# Side-chain changes in a minibinder for a CheW-like protein

The target was a CheW-like domain-containing protein from Pseudomonadota.

Target sequence: MLFLVFQLDAERYALDAATVTAVLPRVELRRLPQAHAAVAGVFDYRGEVVPVIDLCALALQRPARDAMSTRIVLADYLDRSGGARRLGLLAERVVDTVRLPEEAFAPSGVDQPQARYLGPVARDAHGLLQRIGVRELLPEAVHDLLFVQAAQA

Starting binder sequence: MLEISEETKELLKKLIKVSKSGSTKYDVVKLSSAIFPHLLILDIKIDDKKYAFTVDKDLDVYYQYNVSKKEAEEVFNEVIKKYGKKLLEEIKNQ

In silico complex, binder last:
């Protein structure tokens, strides 16, 4: 399986590359001042308005740094209700991929309700990798703000 | 998204088909690329100026918010024209 690798501080994370539609640089975003603090904004992707979550704001309570390798990972996934969703993930050190078999990932054995997006762990030539799920990244309130509000308007 | 030349499009098609990342330095230009099946990432440094580009499977080229479209087009097309074939050969041989 192919994984996109990024970092939160010193920790490496693996995202299933099959969910990744595109990787963009820091394109201009329209800010949503009344949104959750982790919402970096929205942008137009081929005629579709796509929300962007700052993973550093979400997980580390700081904005992502304005570095060359800070990029927007565009992910397509099925939400818990089976609805197709598209989300931009603003992440640091989006510079590499790794090919690992699924069995290379072992369960952590630790239940962390505040970090349900944290999955099993693998090792590659550069150290530990924590697998994450896009669906599990969003707090329910943020998911509802981003995807449910338009249906109720 | 950038306007890119037809010559650049043809080189990009070849680059996107390779599935291996590479990093190359040419004179005062640092060209770093990361490629997986349908994406190309290009980080370009020219002296003190930095340019981050990505190319998707449809050859759409994205550039960072703090560079004008005109400057981004000029840099991207010149770098691919000058280094694109060499980058392709280096990535294929890794």
């Amino acid at each position: 399986m192919l994984f996109l690798v990024f970092q939160l501080d010193a920790e490496r994370y693996a995202l299933d590359a099959a969910t990744v539609t595109a990787v963009l640089p820091r394109v201009e975003l329209r800010r949503l001042p009344q949104a959750h603090a982790a919402v970096a904004g929205v942008f137009d992707y081929r005629g579709e308005v796509v929300p962007v979550i700052d993973l550093c704001a979400l997980a580390l309570q700081r904005p992502a740094r304005d570095a060359m390798s800070t990029r927007i990972v565009l992910a397509d996934y099925l939400d818990r209700s089976g609805g197709a969703r598209r989300l931009g993930l603003l992440a640091e050190r989006v510079v590499d991929t790794v090919r690992l078999p699924e069995e290379a990932f072992a369960p952590s054995g630790v239940d962390q309700p505040q970090a349900r997006y944290l999955g099993p762990v693998a090792r590659d030539a550069h150290g530990l990798l924590q697998r994450i799920g896009v669906r599990e990244l969003l707090p329910e309130a943020v998911h509802d703000l981003l995807f449910v509000q338009a249906a109720q308007a | 998204m950038l306007e890119i030349s037809e010559e650049t499009k043809e080189l990009l098609k070849k680059l996107i088909k390779v599935s291996k990342s590479g990093s190359t330095k040419y004179d005062v230009v640092k060209l770093s690329s990361a490629i997986f099946p349908h994406l190309l990432i290009l980080d370009i440094k020219i002296d003190d100026k930095k340019y981050a580009f990505t190319v998707d499977k449809d050859l759409d080229v994205y550039y960072q918010y703090n560079v004008s479209k005109k400057e981004a087009e000029e840099v991207f097309n010149e770098v691919i024209k000058k280094y694109g074939k060499k980058l392709l050969e280096e990535i294929k041989n890794q």

All structures and outcomes here came from computed predictions, not from measurements.

(1) The first variant combined A34F and I35D in a binder loop. Ala34 had only grazed target Val95, and Ile35 had no consistent partner. Set against the starting design, its predicted binding was superior, and both changes were kept. Phe34 lay against target Leu4, Val95, Asp96 and Thr97, while Asp35 brushed Leu2. The ring probably covered a surface that alanine could not reach, although binder Phe36 lost some packing and neither change was tested alone.

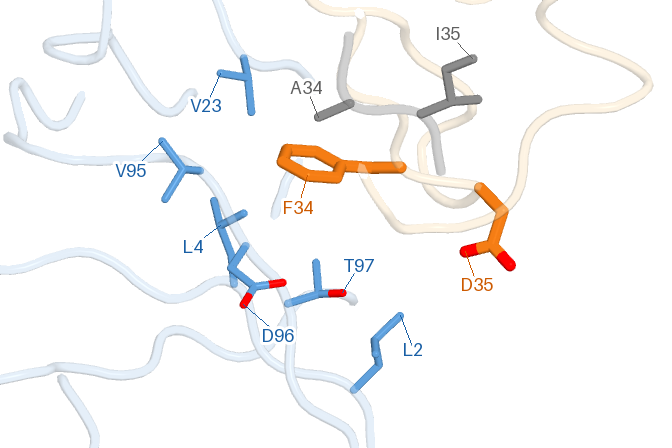
A34F and I35D near target Leu2, Leu4, Val95 and Thr97, with old side chains gray, new ones orange and target residues blue. Throughout, dashed lines are the polar contacts of just the one model drawn; the discussion ignores those that don't recur across predictions.

(2) Next came F34M, at the ring covering target Leu4 and Val95 through Thr97, and I41L, at a strand residue resting on target Arg71. Relative to the best design so far, the pair seemed to leave modelled complex formation unaffected, and it was not adopted. Met34 covered the same target patch plus Val94, and Leu41 still met Arg71. Both sites apparently accepted another hydrophobic side chain of similar size.

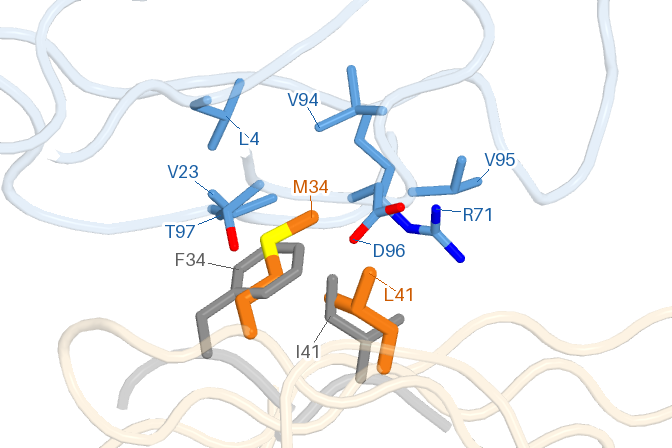
F34M and I41L beside target Leu4, Arg71, Val94 and Val95.

(3) S21D changed a loop serine that brushed target Thr97, and I41S shortened the side chain on target Arg71. Binding was expected to decrease relative to the best design so far. Asp21 found no regular partner, and Ser41 hardly reached the arginine. Lost nonpolar bulk at position 41 was a plausible cause, though the added negative charge may also have mattered.

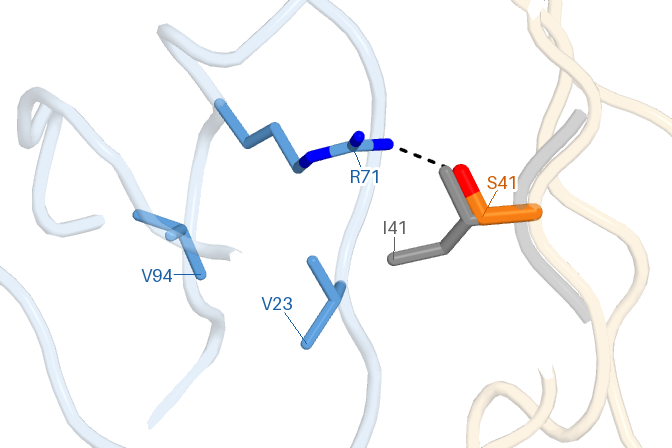
I41S with target Val23, Arg71 and Val94.

(4) I41W and A52L enlarged two binder strand residues: Ile41, against target Arg71, and Ala52, lightly touching target Pro25 and Met68. The variant was predicted to underperform the best design so far by a wide margin. Trp41 reached target Val23, Arg71 and Val94, and Leu52 met Pro25 and Arg71, but binder Phe34 lost target Leu4. The extra bulk may have disturbed the fit even as it added contacts.

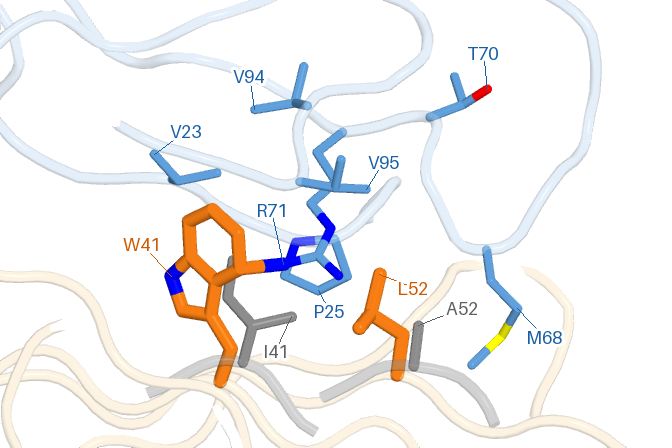
I41W and A52L among target Val23, Pro25, Met68, Arg71 and Val94.

(5) This variant carried T54S and Y65K. Thr54 had hydrogen-bonded to the backbone of target Val23 and rested along Val23 through Pro25; Tyr65 had leaned on target Arg26 and Glu28 and hydrogen-bonded to Asp66. Computed binding was indistinguishable from that of the best design so far, which stayed in place. Ser54 made only faint contact. Lys65 lost the Asp66 bond and sat near the like-charged Arg26, but kept a backbone-to-backbone hydrogen bond with that arginine, which perhaps helped hold the loop in position.

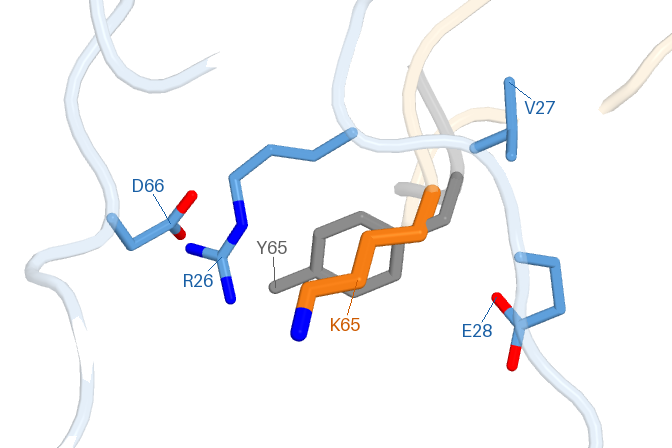
Y65K next to target Arg26, Glu28 and Asp66.

(6) Q64Y replaced a glutamine skimming target Pro25 and Arg26, while Y65L replaced the tyrosine bonded to target Arg26 and Asp66. Relative to the best design so far, they seemed to disfavor the predicted complex. Tyr64 bonded to target Asp66 and lay against Ala67 and Met68. Leu65 touched target Val27 and Glu28 but made neither of the old hydrogen bonds, a loss that may have outweighed its neighbor's gains.

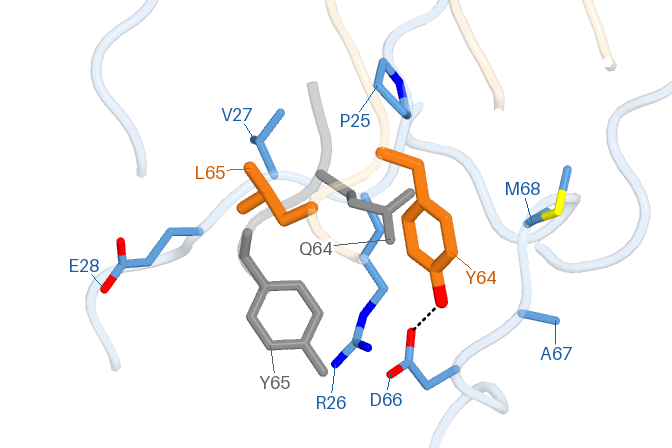
Q64Y and Y65L with target Arg26, Val27, Glu28, Asp66 and Met68.

(7) Y62L was paired with Q64E. Tyr62, on a binder strand, had covered target Leu24, Pro25 and Tyr45 and hydrogen-bonded to Arg46; Gln64 had just reached target Pro25 and Arg26. Binding was expected to fall far below that of the best design so far. Leu62 kept Leu24 and Pro25 and added target Val27, but lost Tyr45 and Arg46. Glu64 formed a salt bridge with Arg26 yet approached target Asp66. Either the missing ring or repulsion between the acids could have been responsible.

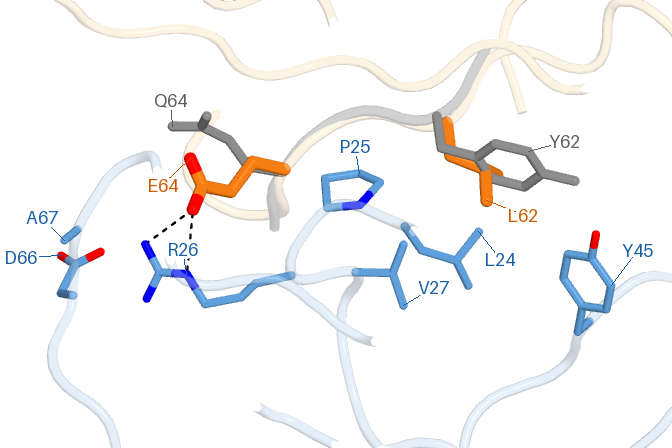
Y62L and Q64E near target Leu24, Pro25, Arg26, Tyr45 and Asp66.

(8) D60N neutralized a strand aspartate salt-bridged to target Arg46, and Y65H put a smaller ring beside target Arg26, Glu28 and Asp66. The variant outperformed the best design so far in the predictions, and both changes were carried forward. Asn60 only brushed Arg46. His65 preserved both of the tyrosine's hydrogen bonds and also packed against Asp66. Histidine may have fitted this polar site more closely, although its contribution could not be separated from that of Asn60.

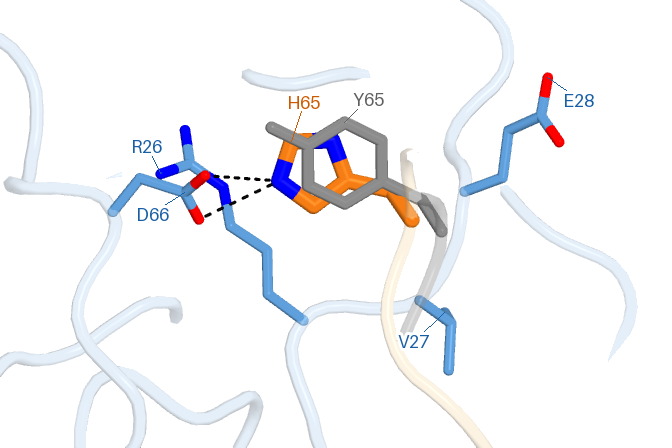
Y65H alongside target Arg26, Val27, Glu28 and Asp66.

(9) S21N altered a serine now hydrogen-bonded to target Thr97, and H65K replaced the histidine nestled against target Arg26, Glu28 and Asp66. Set against the best design so far, predicted binding was inferior. Asn21 touched target Leu2 instead of Thr97, while Lys65 lost Asp66 and brought positive charge near Arg26. Since lysine had been tolerated in variant 5, the change at position 21 may have contributed.

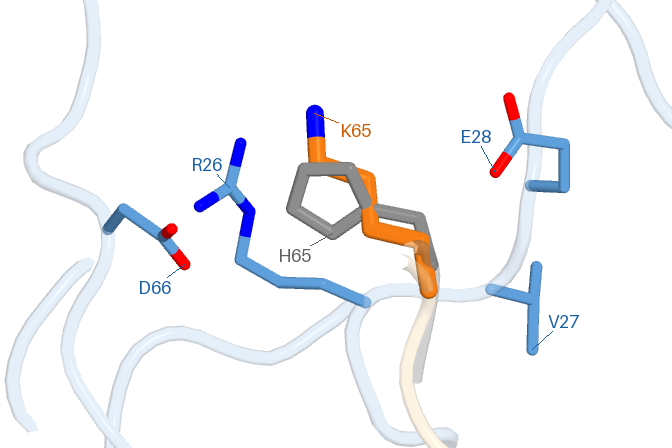
H65K with target Arg26, Glu28 and Asp66.

(10) F34S and F36W changed both rings of one binder loop. Phe34 had covered target Leu4, Val23 and Val95 through Thr97; Phe36 had met target Leu2, Leu4, Ala17, Val20 and Thr97. The pair seemed to disfavor modelled complex formation relative to the best design so far. Ser34 made no lasting contact, and Trp36 lost Leu4 and Thr97. A larger ring at one site apparently could not make up for a small polar residue at the other.

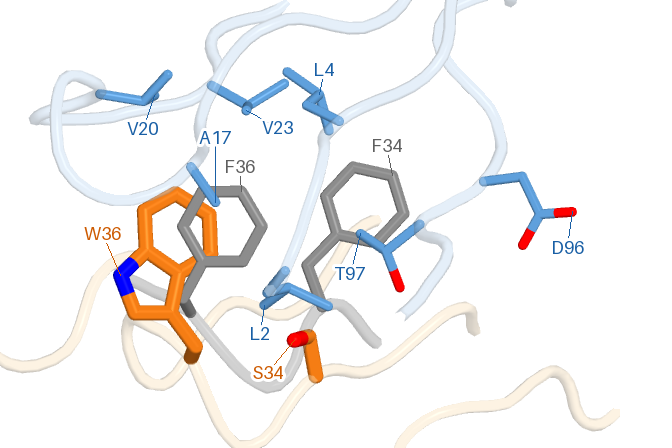
F34S and F36W by target Leu2, Leu4, Ala17, Val20 and Thr97.

(11) F34G removed the side chain spanning target Leu4, Val23 and Val95 through Thr97, and Q64K replaced a glutamine loosely touching target Pro25 through Val27. Binding was expected to drop relative to the best design so far. Gly34 had no stable partner, while Lys64 formed a salt bridge with target Asp66. That charge pair probably did not repay the lost hydrophobic packing, and glycine may also have loosened the loop.

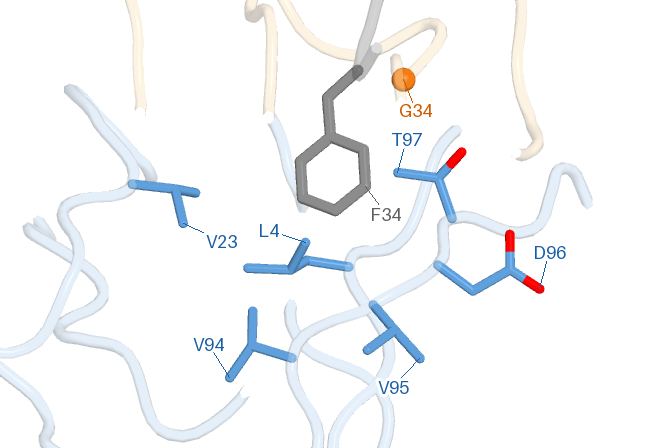
F34G opposite target Leu4, Val23, Val95 and Thr97.

(12) S21Q lengthened the residue bonded to target Thr97, and F34I exchanged the ring over the target's Leu4 and Val95 patch for a branched side chain. The variant was predicted to perform like the best design so far and was not kept. Ile34 packed only against Val95, but Gln21 bonded to that residue's backbone, and the backbone of binder Asp35 bonded to Thr97. These bonds may have offset the smaller hydrophobic footprint.

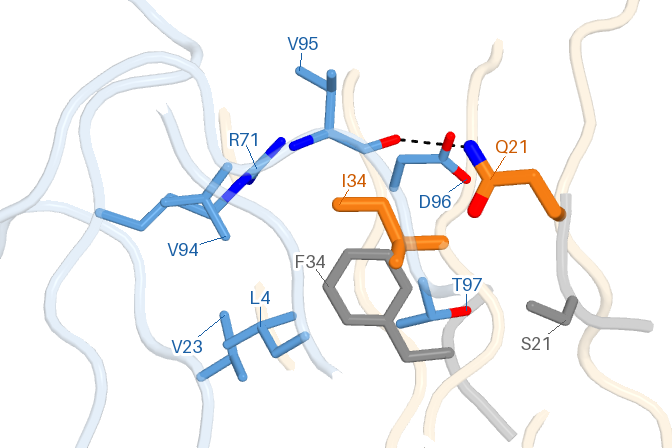
S21Q and F34I near target Leu4, Val95 and Thr97.

(13) V28K changed a loop valine with no regular target partner, and Q64N shortened the glutamine grazing target Pro25 through Val27. Computed binding was superior to that of the best design so far, and both changes were retained. Lys28 also lacked a partner, and Asn64 only skimmed Pro25 and Arg26. Packing shifted around binder Phe34, Phe36 and Pro37, but the contacts did not explain the gain.

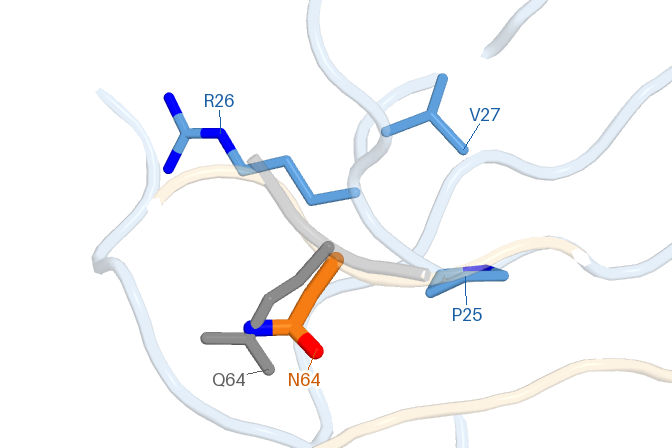
Q64N beside target Pro25, Arg26 and Val27.

(14) D35N came with F53R. The backbone of Asp35 had hydrogen-bonded to target Thr97, while Phe53, on a binder strand, scarcely reached target Pro25. Relative to the best design so far, the changes seemed to disfavor the predicted complex. Asn35 lost the bond, and Arg53 remained marginal to the interface. Besides that lost bond, placing a charge at position 53 may have disturbed the binder's own packing.

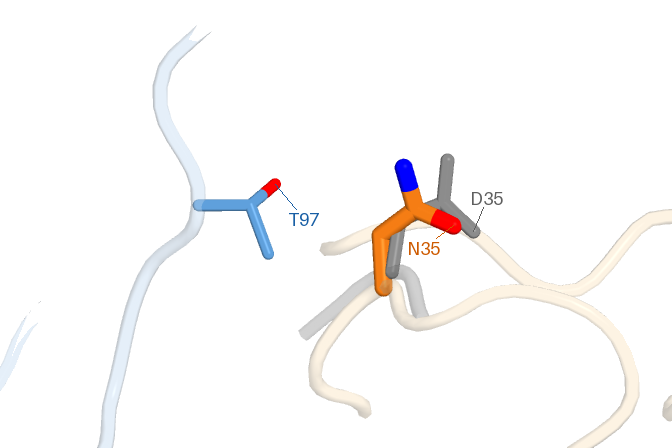
D35N next to target Thr97.

(15) F34Q and F53D replaced two rings with polar groups. Phe34 had covered target Leu4, Arg71 and Val94 through Thr97, whereas Phe53 merely brushed target Pro25. Binding was expected to decrease sharply relative to the best design so far. Gln34 held only Val95, with a hydrogen bond to its backbone, and Asp53 had no consistent contact. Binder Phe36 also lost target Ala17 and Val20. Reduced hydrophobic coverage, a less stable binder strand, or both could account for the drop.

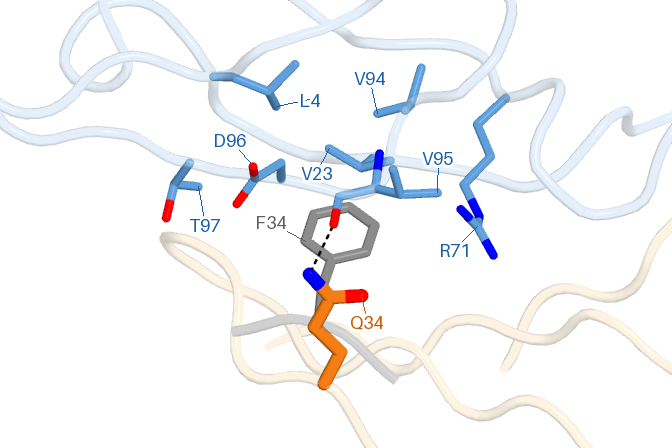
F34Q among target Leu4, Arg71, Val94, Val95 and Thr97.

(16) F34I returned at the ring covering target Leu4, Arg71 and Val94 through Thr97, this time with F36N, at the ring against target Leu4, Ala17, Val20, Val23 and Thr97. In the predictions, the variant greatly underperformed the best design so far. Ile34 again held only Val95, and Asn36 made no sustained contact. Because isoleucine had been tolerated in variant 12, losing Phe36 was the likelier cause, though that earlier variant also differed elsewhere.

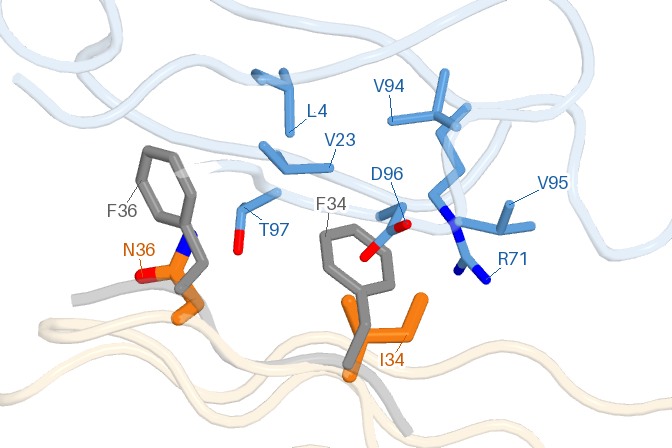
F34I and F36N with target Leu4, Val23, Val95 and Thr97.

(17) F36I shrank the ring lying among target Leu4, Ala17, Val20, Val23 and Thr97, and I41P replaced a strand residue now resting on Val23. Set against the best design so far, modelled binding was inferior. Ile36 only grazed part of the old patch, and Pro41 hardly reached target Arg71. Isoleucine was probably too short for the site, and proline, which lacks a backbone amide hydrogen, may have distorted the strand.

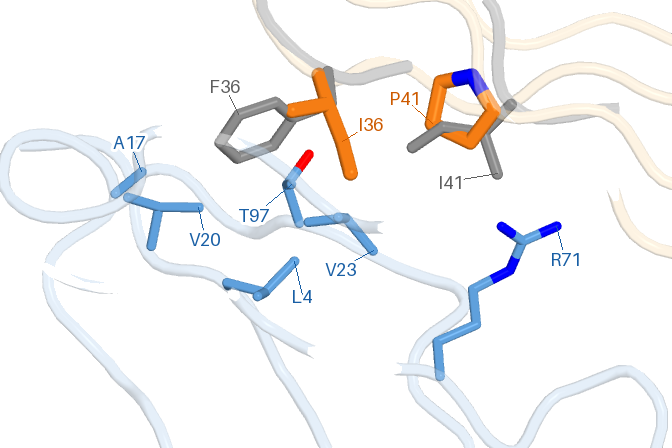
F36I and I41P near target Leu4, Ala17, Val20, Val23 and Arg71.

(18) E3K reversed a charge that had no steady partner on the target, while H65K again replaced the histidine against target Arg26 through Glu28 and Asp66. Predicted complex formation seemed unaffected relative to the best design so far, and neither change was kept. Lys65 lost Asp66 but retained the backbone bond to Arg26 despite their like charges. As in variant 5, that bond may have mattered more than the side chain's identity.

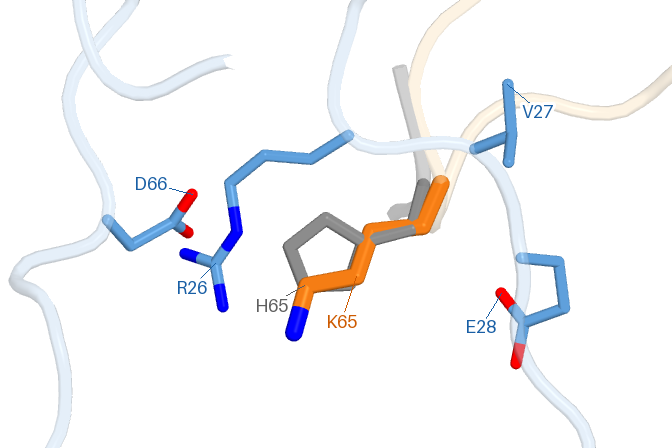
H65K beside target Arg26, Val27, Glu28 and Asp66.

The best design overall was variant 13, carrying V28K, A34F, I35D, D60N, Q64N and Y65H. Its predicted binding was far better than that of the starting design, and its interface was modelled with confidence.

Final binder sequence: MLEISEETKELLKKLIKVSKSGSTKYDKVKLSSFDFPHLLILDIKIDDKKYAFTVDKDLNVYYNHNVSKKEAEEVFNEVIKKYGKKLLEEIKNQ

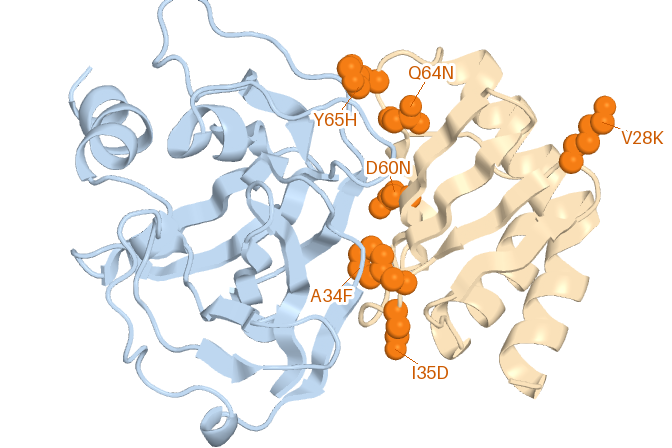
The whole final complex, with the target pale blue, the binder pale orange and side chains that differ from the start as orange spheres.

Against this target, the predictions favored a binder loop with two large hydrophobic side chains: Phe34 over target Leu4, Arg71 and Val94 through Thr97, and Phe36 against target Leu4, Ala17, Val20, Val23 and Thr97. Methionine or isoleucine could serve at 34 in some combinations, whereas variants with glycine or a polar residue there fell behind, as did every variant that replaced Phe36.

Along the binder's strands, they favored a medium aliphatic residue at 41, near target Val23 and Arg71, and Tyr62 over target Leu24, Pro25 and Tyr45. In the loop that followed, they favored a residue at 65 that kept the backbone bond to target Arg26, with histidine also reaching target Asp66. The final model retained salt bridges from binder Asp43 to target Arg71 and from binder Asp56 and Asp58 to target Arg46, though those aspartates were never varied.

The predictions argued against serine or proline at binder position 41, added bulk at 41 and 52 together, a charge at 53, and leucine at 62 or 65. Because all changes came in pairs, these preferences remained inferences about individual positions. Across the variants, keeping the hydrophobic patches covered without crowding them appeared to matter more than adding a salt bridge.